# A nanobody against phage tail assembly chaperone G

The target was phage tail assembly chaperone G from Clostridium tagluense.

Target sequence, possibly a single domain of the protein: MKITLDFITGKDTEGEDIVIQKTFIAKVKSRSVRDAMTLISEVNFDNLTPSDLDKVVSFVTDVYGNKFTVDELYDGLGADLFMSTLTESVEGIINGVSSRLDTFPKE

Starting nanobody, numbered sequentially along the chain rather than by an antibody scheme: QVQLQESGGGLVQPGGSLRLSCAASGDISDLVVMGWYRQSPGKQRELVATIGSKSSTFHVYSVKGRFTISRENAKNAWYLQMNSLKPEDTGVYYCHALFLDGSQSWGQGTQVTVSS

Modelled complex:
Amino acid sequence: MKITLDFITGKDTEGEDIVIQKTFIAKVKSRSVRDAMTLISEVNFDNLTPSDLDKVVSFVTDVYGNKFTVDELYDGLGADLFMSTLTESVEGIINGVSSRLDTFPKE
Amino acid sequence: QVQLQESGGGLVQPGGSLRLSCAASGDISDLVVMGWYRQSPGKQRELVATIGSKSSTFHVYSVKGRFTISRENAKNAWYLQMNSLKPEDTGVYYCHALFLDGSQSWGQGTQVTVSS
């Protein structure tokens, strides 16, 4: 499972932000799936409060082994991609797509 | 053992609506999360939506605003209201239960076909 975040490293000669992208990889473990389902049982993703949003961001940060901070996650995604990226991260963990955890019956 | 049975699938035109139902039999006191999953032709089974024991909901981004998961505690029943259906929503839909001890139950699946 991967996430790509924008980091501001300075300003160019015109005063515009210099942005680099870093990609992080998480290895989805059975504990990550269990923790994601616990999060889903407690947090209403369809009507998030600010404190619940912090829980989601903290969970995703922890899944990536804290290789970036909560603030770096909040700042590294554009507002137009933020919720879709968080939602897809939780979805990917539950589906076990990256590890192919066979928690679902085959057809 | 908890057993799950889906119903409400069928054939519908693009833009149409369906309501899927999942009925549970047995002891659900330790149920943590109920979910709907789907398997489209040539793809692996994927999450669609979940509802937690406190009625907290999660919908995957591709269905958010079109699908609504809900529950009816008096009947041990869960629903997926599917509006604005698209051909890419075609697949077999399964209900799924996760329990406190990590055990899981799956339904048999109900076919949803969205075609003109």

Every structure and binding outcome described here came from prediction, not from experiment.

## CDR2 around the target's S41

The first candidate carried S53L in the binder's CDR2, where the serine only grazed the target's S41. Its predicted binding was about the same as that of the starting nanobody, which remained the working design. Leucine also just brushed S41, so its extra hydrophobic surface apparently found little to cover.

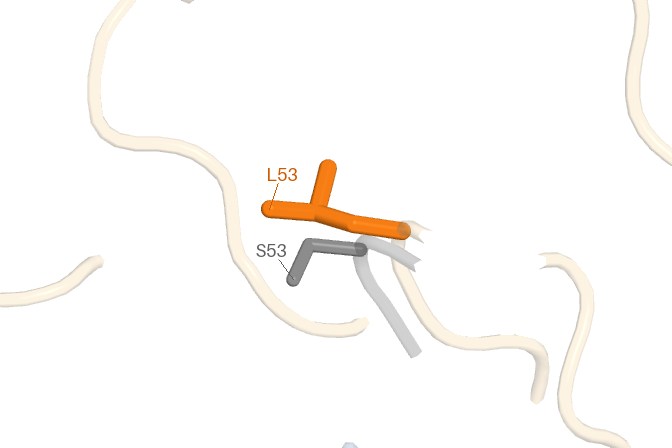
S53L, with no target residue near enough to draw; close-ups show the old side chain in gray, the new one in orange and target residues in blue. Each close-up shows one of several predicted models, with close polar atoms joined by dashes; the description keeps to bonds found in a majority of the models.

Next came G52Q+Q104S. The binder's G52 lay in faint contact with the target's S41, while Q104 in CDR3 had no consistent partner. This candidate was a much poorer predicted binder and was dropped. It could not be placed reliably on the target. A long glutamine may have crowded the space left by glycine, but neither mutation was tested alone.

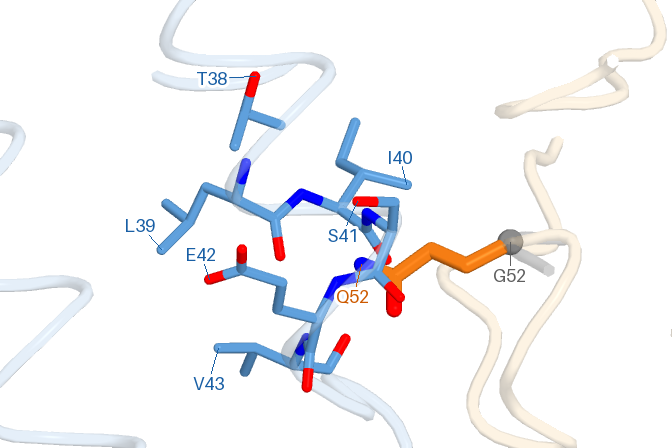
G52Q, laid onto the earlier design's pose, near target residues T38 to V43.

S56L replaced a CDR2 serine that hydrogen-bonded to the backbone of the target's I40 and S41 and rested against V43 and N44. The result was a poorer predicted binder, also discarded. Its position on the target was uncertain. Leucine has no polar side-chain group, so it could not have kept those hydrogen bonds, a likely reason for the decline.

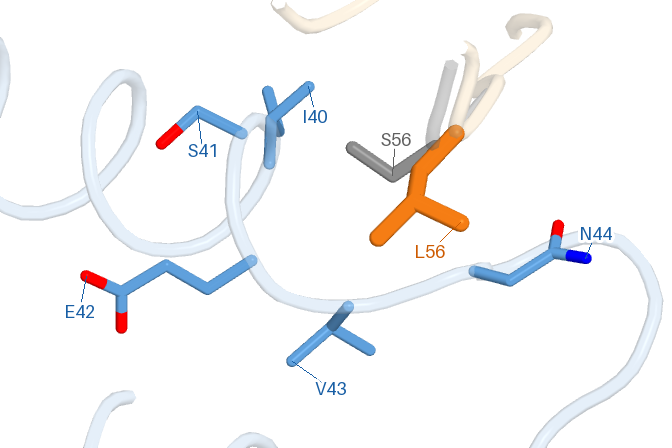
S56L beside target residues I40, S41, E42, V43 and N44.

G52S returned to the glycine that skimmed the target's S41. This candidate was a better predicted binder and became the working design. The new serine lay against S41 and hydrogen-bonded to its backbone, suggesting that a small polar side chain suited the gap. There was a trade, however: the binder's S56 lost its bonds to the backbone of I40 and S41, along with its contact with V43.

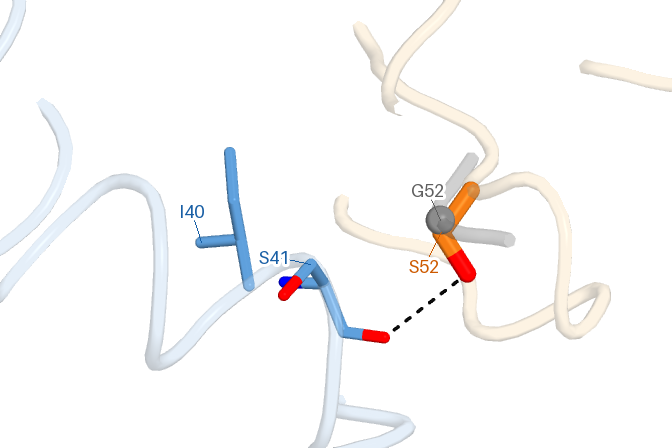
G52S with the target's I40 and S41.

## Hydrophobic contacts and the target's V43–D46 loop

In CDR3, L98I altered a leucine that leaned on the target's M37. It gave a poorer predicted binder, and leucine stayed. Isoleucine still met M37, although the binder's framework W106 lost contact with the target's T103. Branching closer to the backbone may have changed how the loop sat, but the contacts offered no clear explanation.

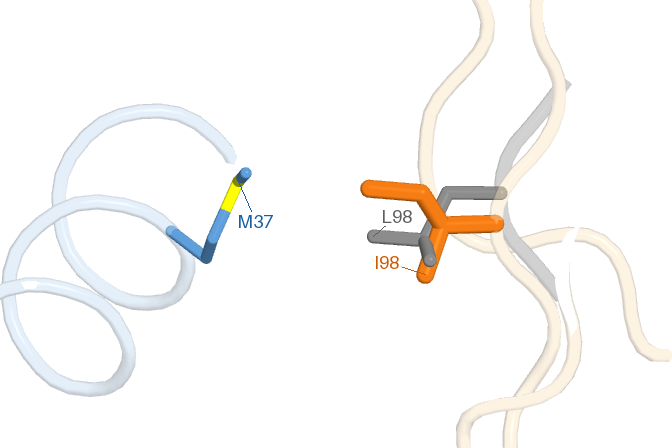
L98I next to the target's M37.

T50S+F58S changed two CDR2 residues. T50 touched the target's I40, and F58 nestled among I40, F45, T87, V90 and E91. A much poorer predicted binder resulted, and the pair was rejected. No dependable binding arrangement emerged. Both mutations removed nonpolar surface from a largely hydrophobic patch, which probably mattered, though their shares could not be separated.

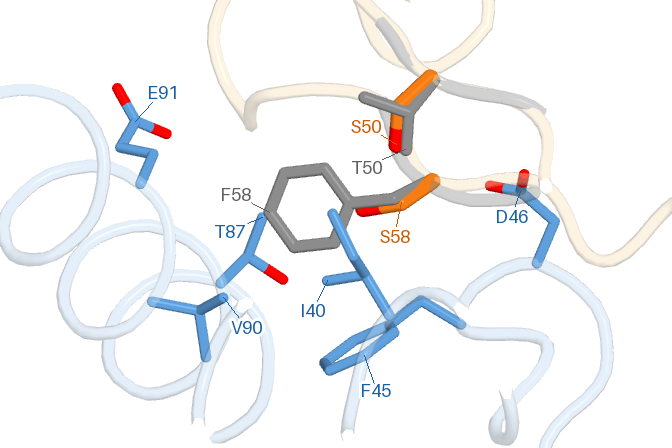
T50S+F58S, laid onto the earlier design's pose, with target residues including I40, F45, T87, V90 and E91.

S56N acted on a serine that by now touched only the target's N44. The candidate was a better predicted binder, so the working design now held G52S+S56N. Asparagine hydrogen-bonded to the backbone of the target's S41 and E42 and lay against V43 and N44. Carbonyl groups at the end of a helix often lack partners, and the longer amide side chain probably reached them where serine no longer did.

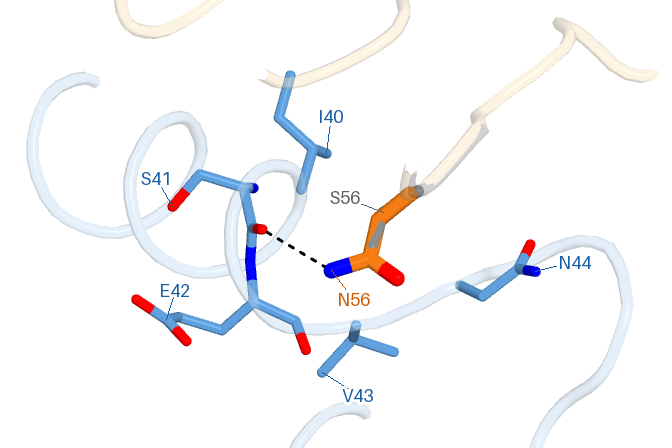
S56N among target residues I40 to N44.

F58Q exchanged the binder's aromatic ring, seated among the target's I40, F45, T87, V90 and E91, for a polar amide. This was a much poorer predicted binder and was not kept. Glutamine retained only the contact with F45, and the binder's L47 came away from the target's I94. New contacts from the binder's H59 and K64 to the target's D46 did not compensate. The ring's broad hydrophobic face appeared to be central to the interface.

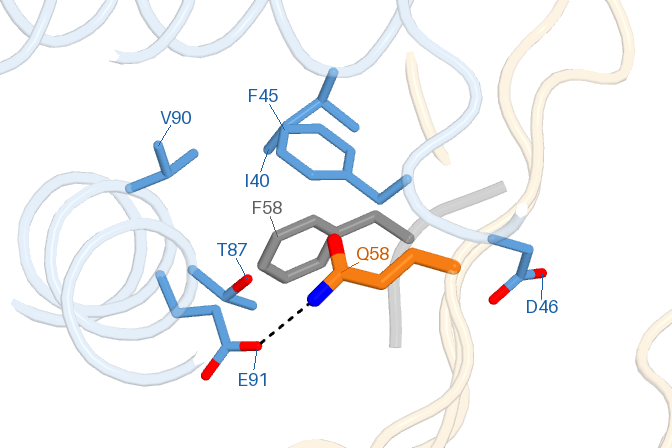
F58Q with the target's I40, F45, D46, T87, V90 and E91.

## CDR1 and CDR3 along the target's R34–S41 helix

V33F+S52G changed two binder residues that touched the target's S41: the CDR1 valine, and the CDR2 serine that also bonded to its backbone. The candidate was a comparable predicted binder, and the working design stood. The nanobody shifted, with F33 meeting the target's I40 and I94 and G52 making no lasting contact. The binder's V32 gained the target's M37, but its L47 and N56 lost hydrogen bonds to N95 and E42, respectively. New hydrophobic contacts may have balanced the lost polar ones.

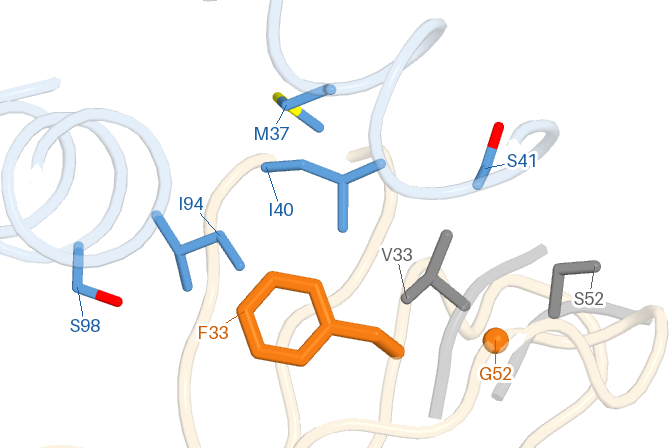
V33F+S52G with target residues M37, I40, S41, I94 and S98.

V33I+G102R paired a change to that same valine, still against the target's S41, with one to a CDR3 glycine that had no regular contact. Together they made a better predicted binder, and both entered the working design. I33 spread across the target's M37, I40 and S41, a plausible gain from a slightly larger hydrophobic side chain. R102 sat near the target's R34, where like charges would ordinarily repel. The contacts made isoleucine's role easier to explain, but the pairing left the credit unassigned.

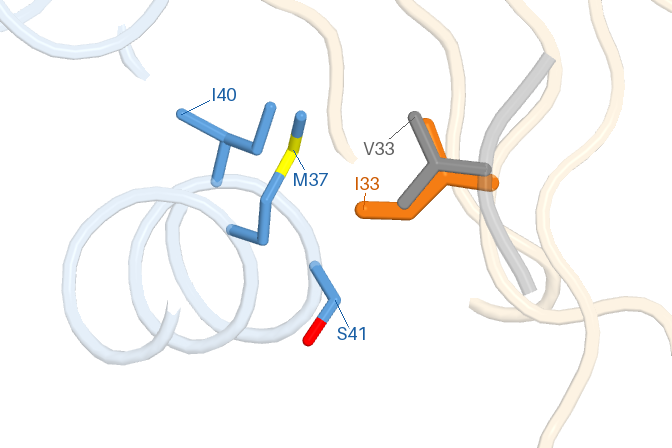
V33I against the target's M37, I40 and S41.

R102Y then replaced the binder arginine that lay near the target's positively charged R34. The candidate was a poorer predicted binder, so arginine was retained. Tyrosine settled against R34, and the binder's K54 formed a salt bridge with the target's E42. However, the binder's I33 lost S41, its Y61 lost a backbone hydrogen bond to the target's E91, and its E46 approached that same acidic residue. These distant changes may have outweighed the relief of a local repulsion.

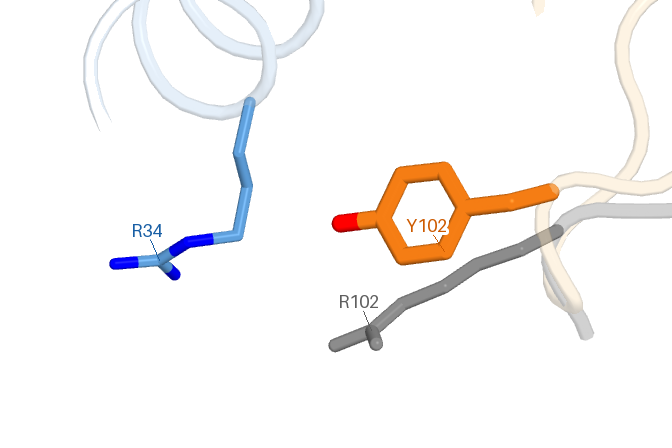
R102Y beside the target's R34.

## CDR2 positions 55 to 58

N56S restored serine in place of the binder asparagine, which bonded to the backbone of the target's S41 and E42 and touched S41, V43 and N44. The reversion was a poorer predicted binder and was set aside. Serine kept only N44, supporting the inference that it was too short to make those bonds in this design.

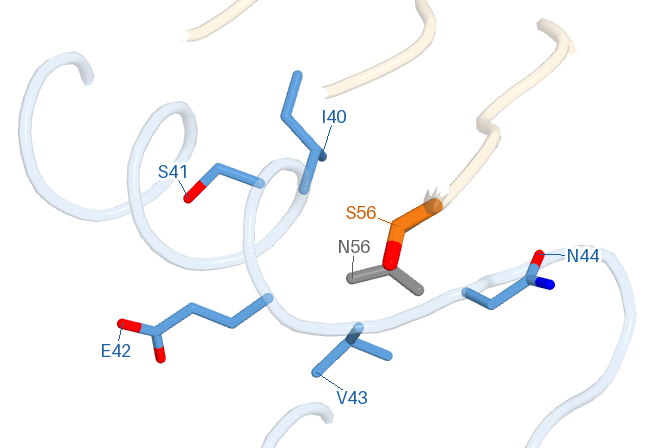
N56S near target residues I40 to N44.

D30S+N56G combined a mutation of a CDR1 aspartate that had no persistent target contact with removal of the same backbone-bonding asparagine. This candidate was a poorer predicted binder, and neither mutation was kept. S30 remained out of contact, and G56 only skimmed the target's V43 and N44, although the binder's T57 gained a backbone hydrogen bond to N44. The missing amide was the likelier cause, but an effect of D30S could not be excluded.

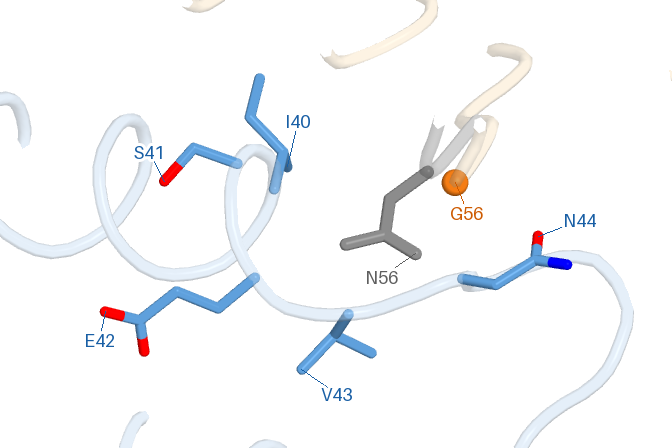
N56G with target residues I40 to N44.

With N56F, an aromatic ring took the place of the amide that bonded to the target's S41 and E42. The outcome was a poorer predicted binder, leaving the working design unchanged. Phenylalanine lay against the target's E42, V43 and N44, and the binder's T57 again gained a backbone bond to N44. The ring could not donate asparagine's hydrogen bonds, and surface contact seemed an inadequate substitute.

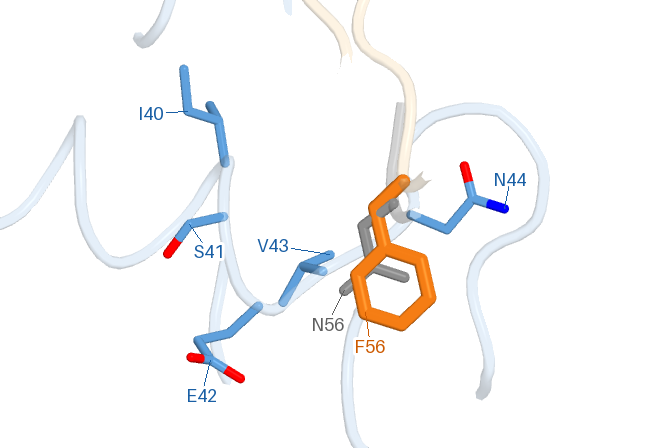
N56F alongside the target's S41, E42, V43 and N44.

F58P put proline where the binder's phenylalanine met the target's I40, F45, T87, V90 and E91. It produced a much poorer predicted binder and was discarded. The prediction did not settle on a trustworthy complex. Proline is nonpolar, but it has far less reach than phenylalanine and restricts the backbone, so it probably left the patch uncovered and may have distorted the strand.

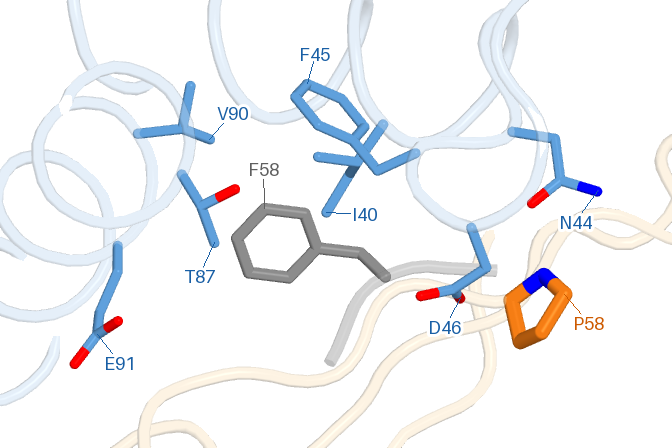
F58P, laid onto the earlier design's pose, near target residues including I40, F45, T87, V90 and E91.

N56F+T57L changed the asparagine bonded to the target's S41 and E42 together with its neighbor. The binder's T57 hydrogen-bonded to the target's N44 and D46 and paired backbone to backbone with F45. This candidate was a much poorer predicted binder and went no further. Its placement was too uncertain for contacts to be read. Since N56F alone had cost less, T57L appeared to add to the damage, plausibly by removing threonine's hydroxyl.

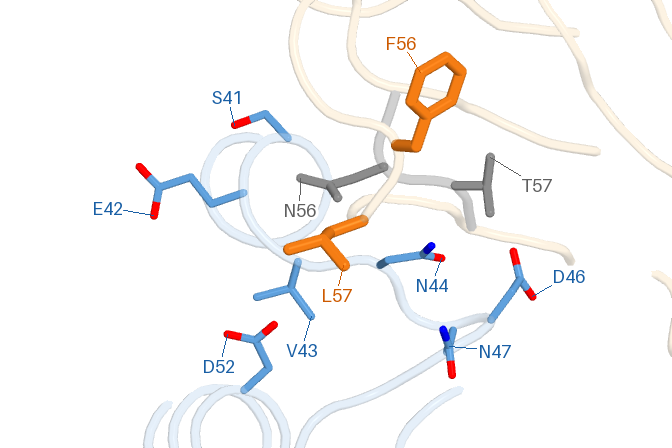
N56F+T57L, laid onto the earlier design's pose, with target residues including S41, E42, V43, N44 and D46.

S55G+N56G replaced a binder serine with no stable target contact and the asparagine that bonded to the target's S41 and E42. Predicted binding was roughly unchanged, and the working design stayed as it was. G55 had no steady partner, and G56 just brushed the target's V43 and N44. The nanobody moved, bringing its T50 to the target's I94, its K54 into a salt bridge with E42 and its T57 into a backbone bond with N44. Meanwhile, the binder's I33 left M37 and S41, and its L47 lost the bond to N95. Adjacent glycines may have let the loop find another fit that offset the missing amide.

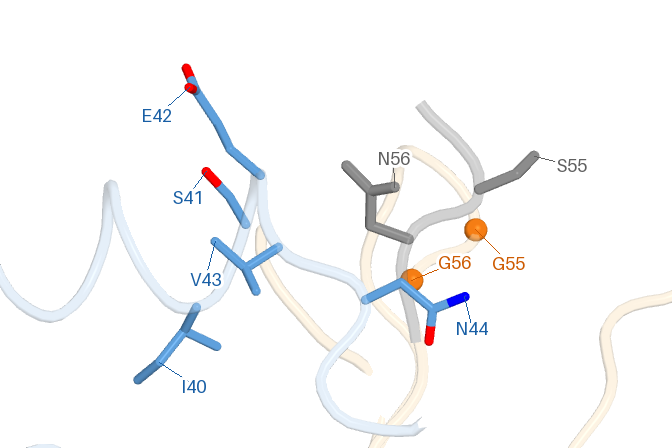
S55G+N56G near target residues I40 to N44.

T57N substituted another polar residue for the binder threonine that engaged the target's N44, F45 and D46. The candidate was a much poorer predicted binder, and threonine was kept. Asparagine touched and hydrogen-bonded to D46, but the links to N44 and F45 disappeared. The whole nanobody shifted, taking its I33 from the target's M37 and S41 to I94, while its S55 bonded to the backbone of F45. Polarity alone seemed insufficient: threonine's short, branched shape probably helped keep the two backbones aligned.

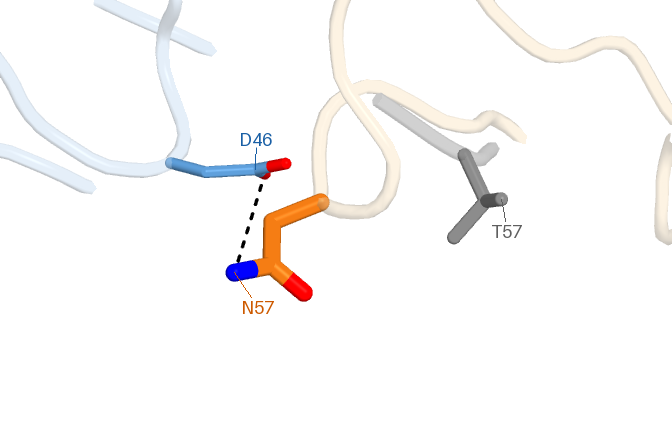
T57N beside the target's D46, with the old binder laid onto the new pose.

## CDR1 position 33

I33S replaced the binder isoleucine that spanned the target's M37, I40 and S41. A poorer predicted binder resulted, and the mutation was not adopted. Serine held no consistent contact with the target, suggesting that this position needed enough nonpolar bulk to reach the helix.

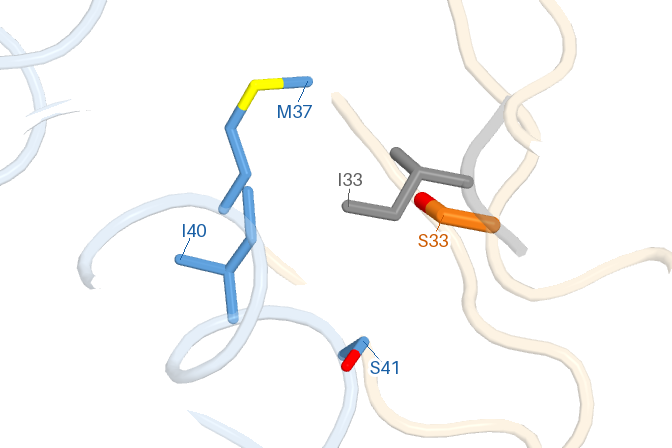
I33S with the target's M37, I40 and S41.

## The interface as a whole

The best design carried V33I+G52S+S56N+G102R. It was a much better predicted binder than the starting nanobody, although its modelled interface was only moderately confident.

Final sequence: QVQLQESGGGLVQPGGSLRLSCAASGDISDLVIMGWYRQSPGKQRELVATISSKSNTFHVYSVKGRFTISRENAKNAWYLQMNSLKPEDTGVYYCHALFLDRSQSWGQGTQVTVSS

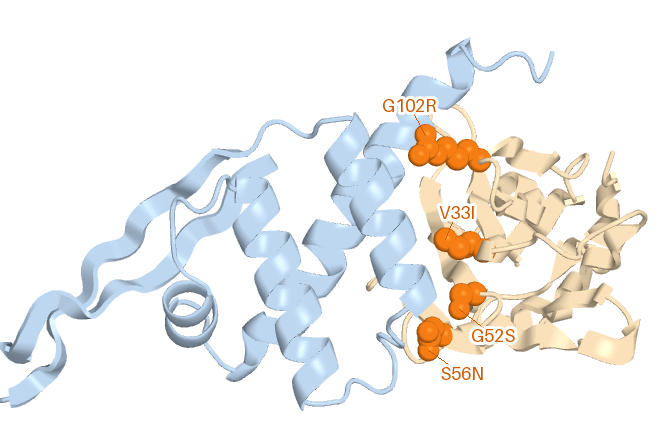
The final complex, with the target in pale blue, the binder in pale orange and side chains that differ from the start as orange spheres.

The predictions favored a hydrophobic center bordered by well-placed hydrogen bonds. Binder position 58 did best with phenylalanine, covering the target's I40, F45, T87, V90 and E91, while T50 met I40 alongside it. Position 57 favored threonine, which tied CDR2 to the target's N44, F45 and D46. Every candidate that changed position 57 or 58 was a much poorer predicted binder.

Around the target's S41 and E42, the predictions favored polar side chains able to reach the backbone: a small serine at binder position 52 and asparagine at 56. Losing either was tolerated only alongside a second mutation and a shifted pose. Near the target's M37, they favored hydrophobic residues, with isoleucine over serine at binder position 33 and leucine over isoleucine at 98. Arginine outperformed tyrosine at 102 despite the target's nearby R34. Framework contacts, including L47 with the target's I94 and N95, were present but never tested directly.

The changes to avoid, by these predictions, were small or polar replacements for the binder's F58, leucine or asparagine at 57, bulky hydrophobic residues at 56, serine at 33 and, less certainly, a long side chain at 52.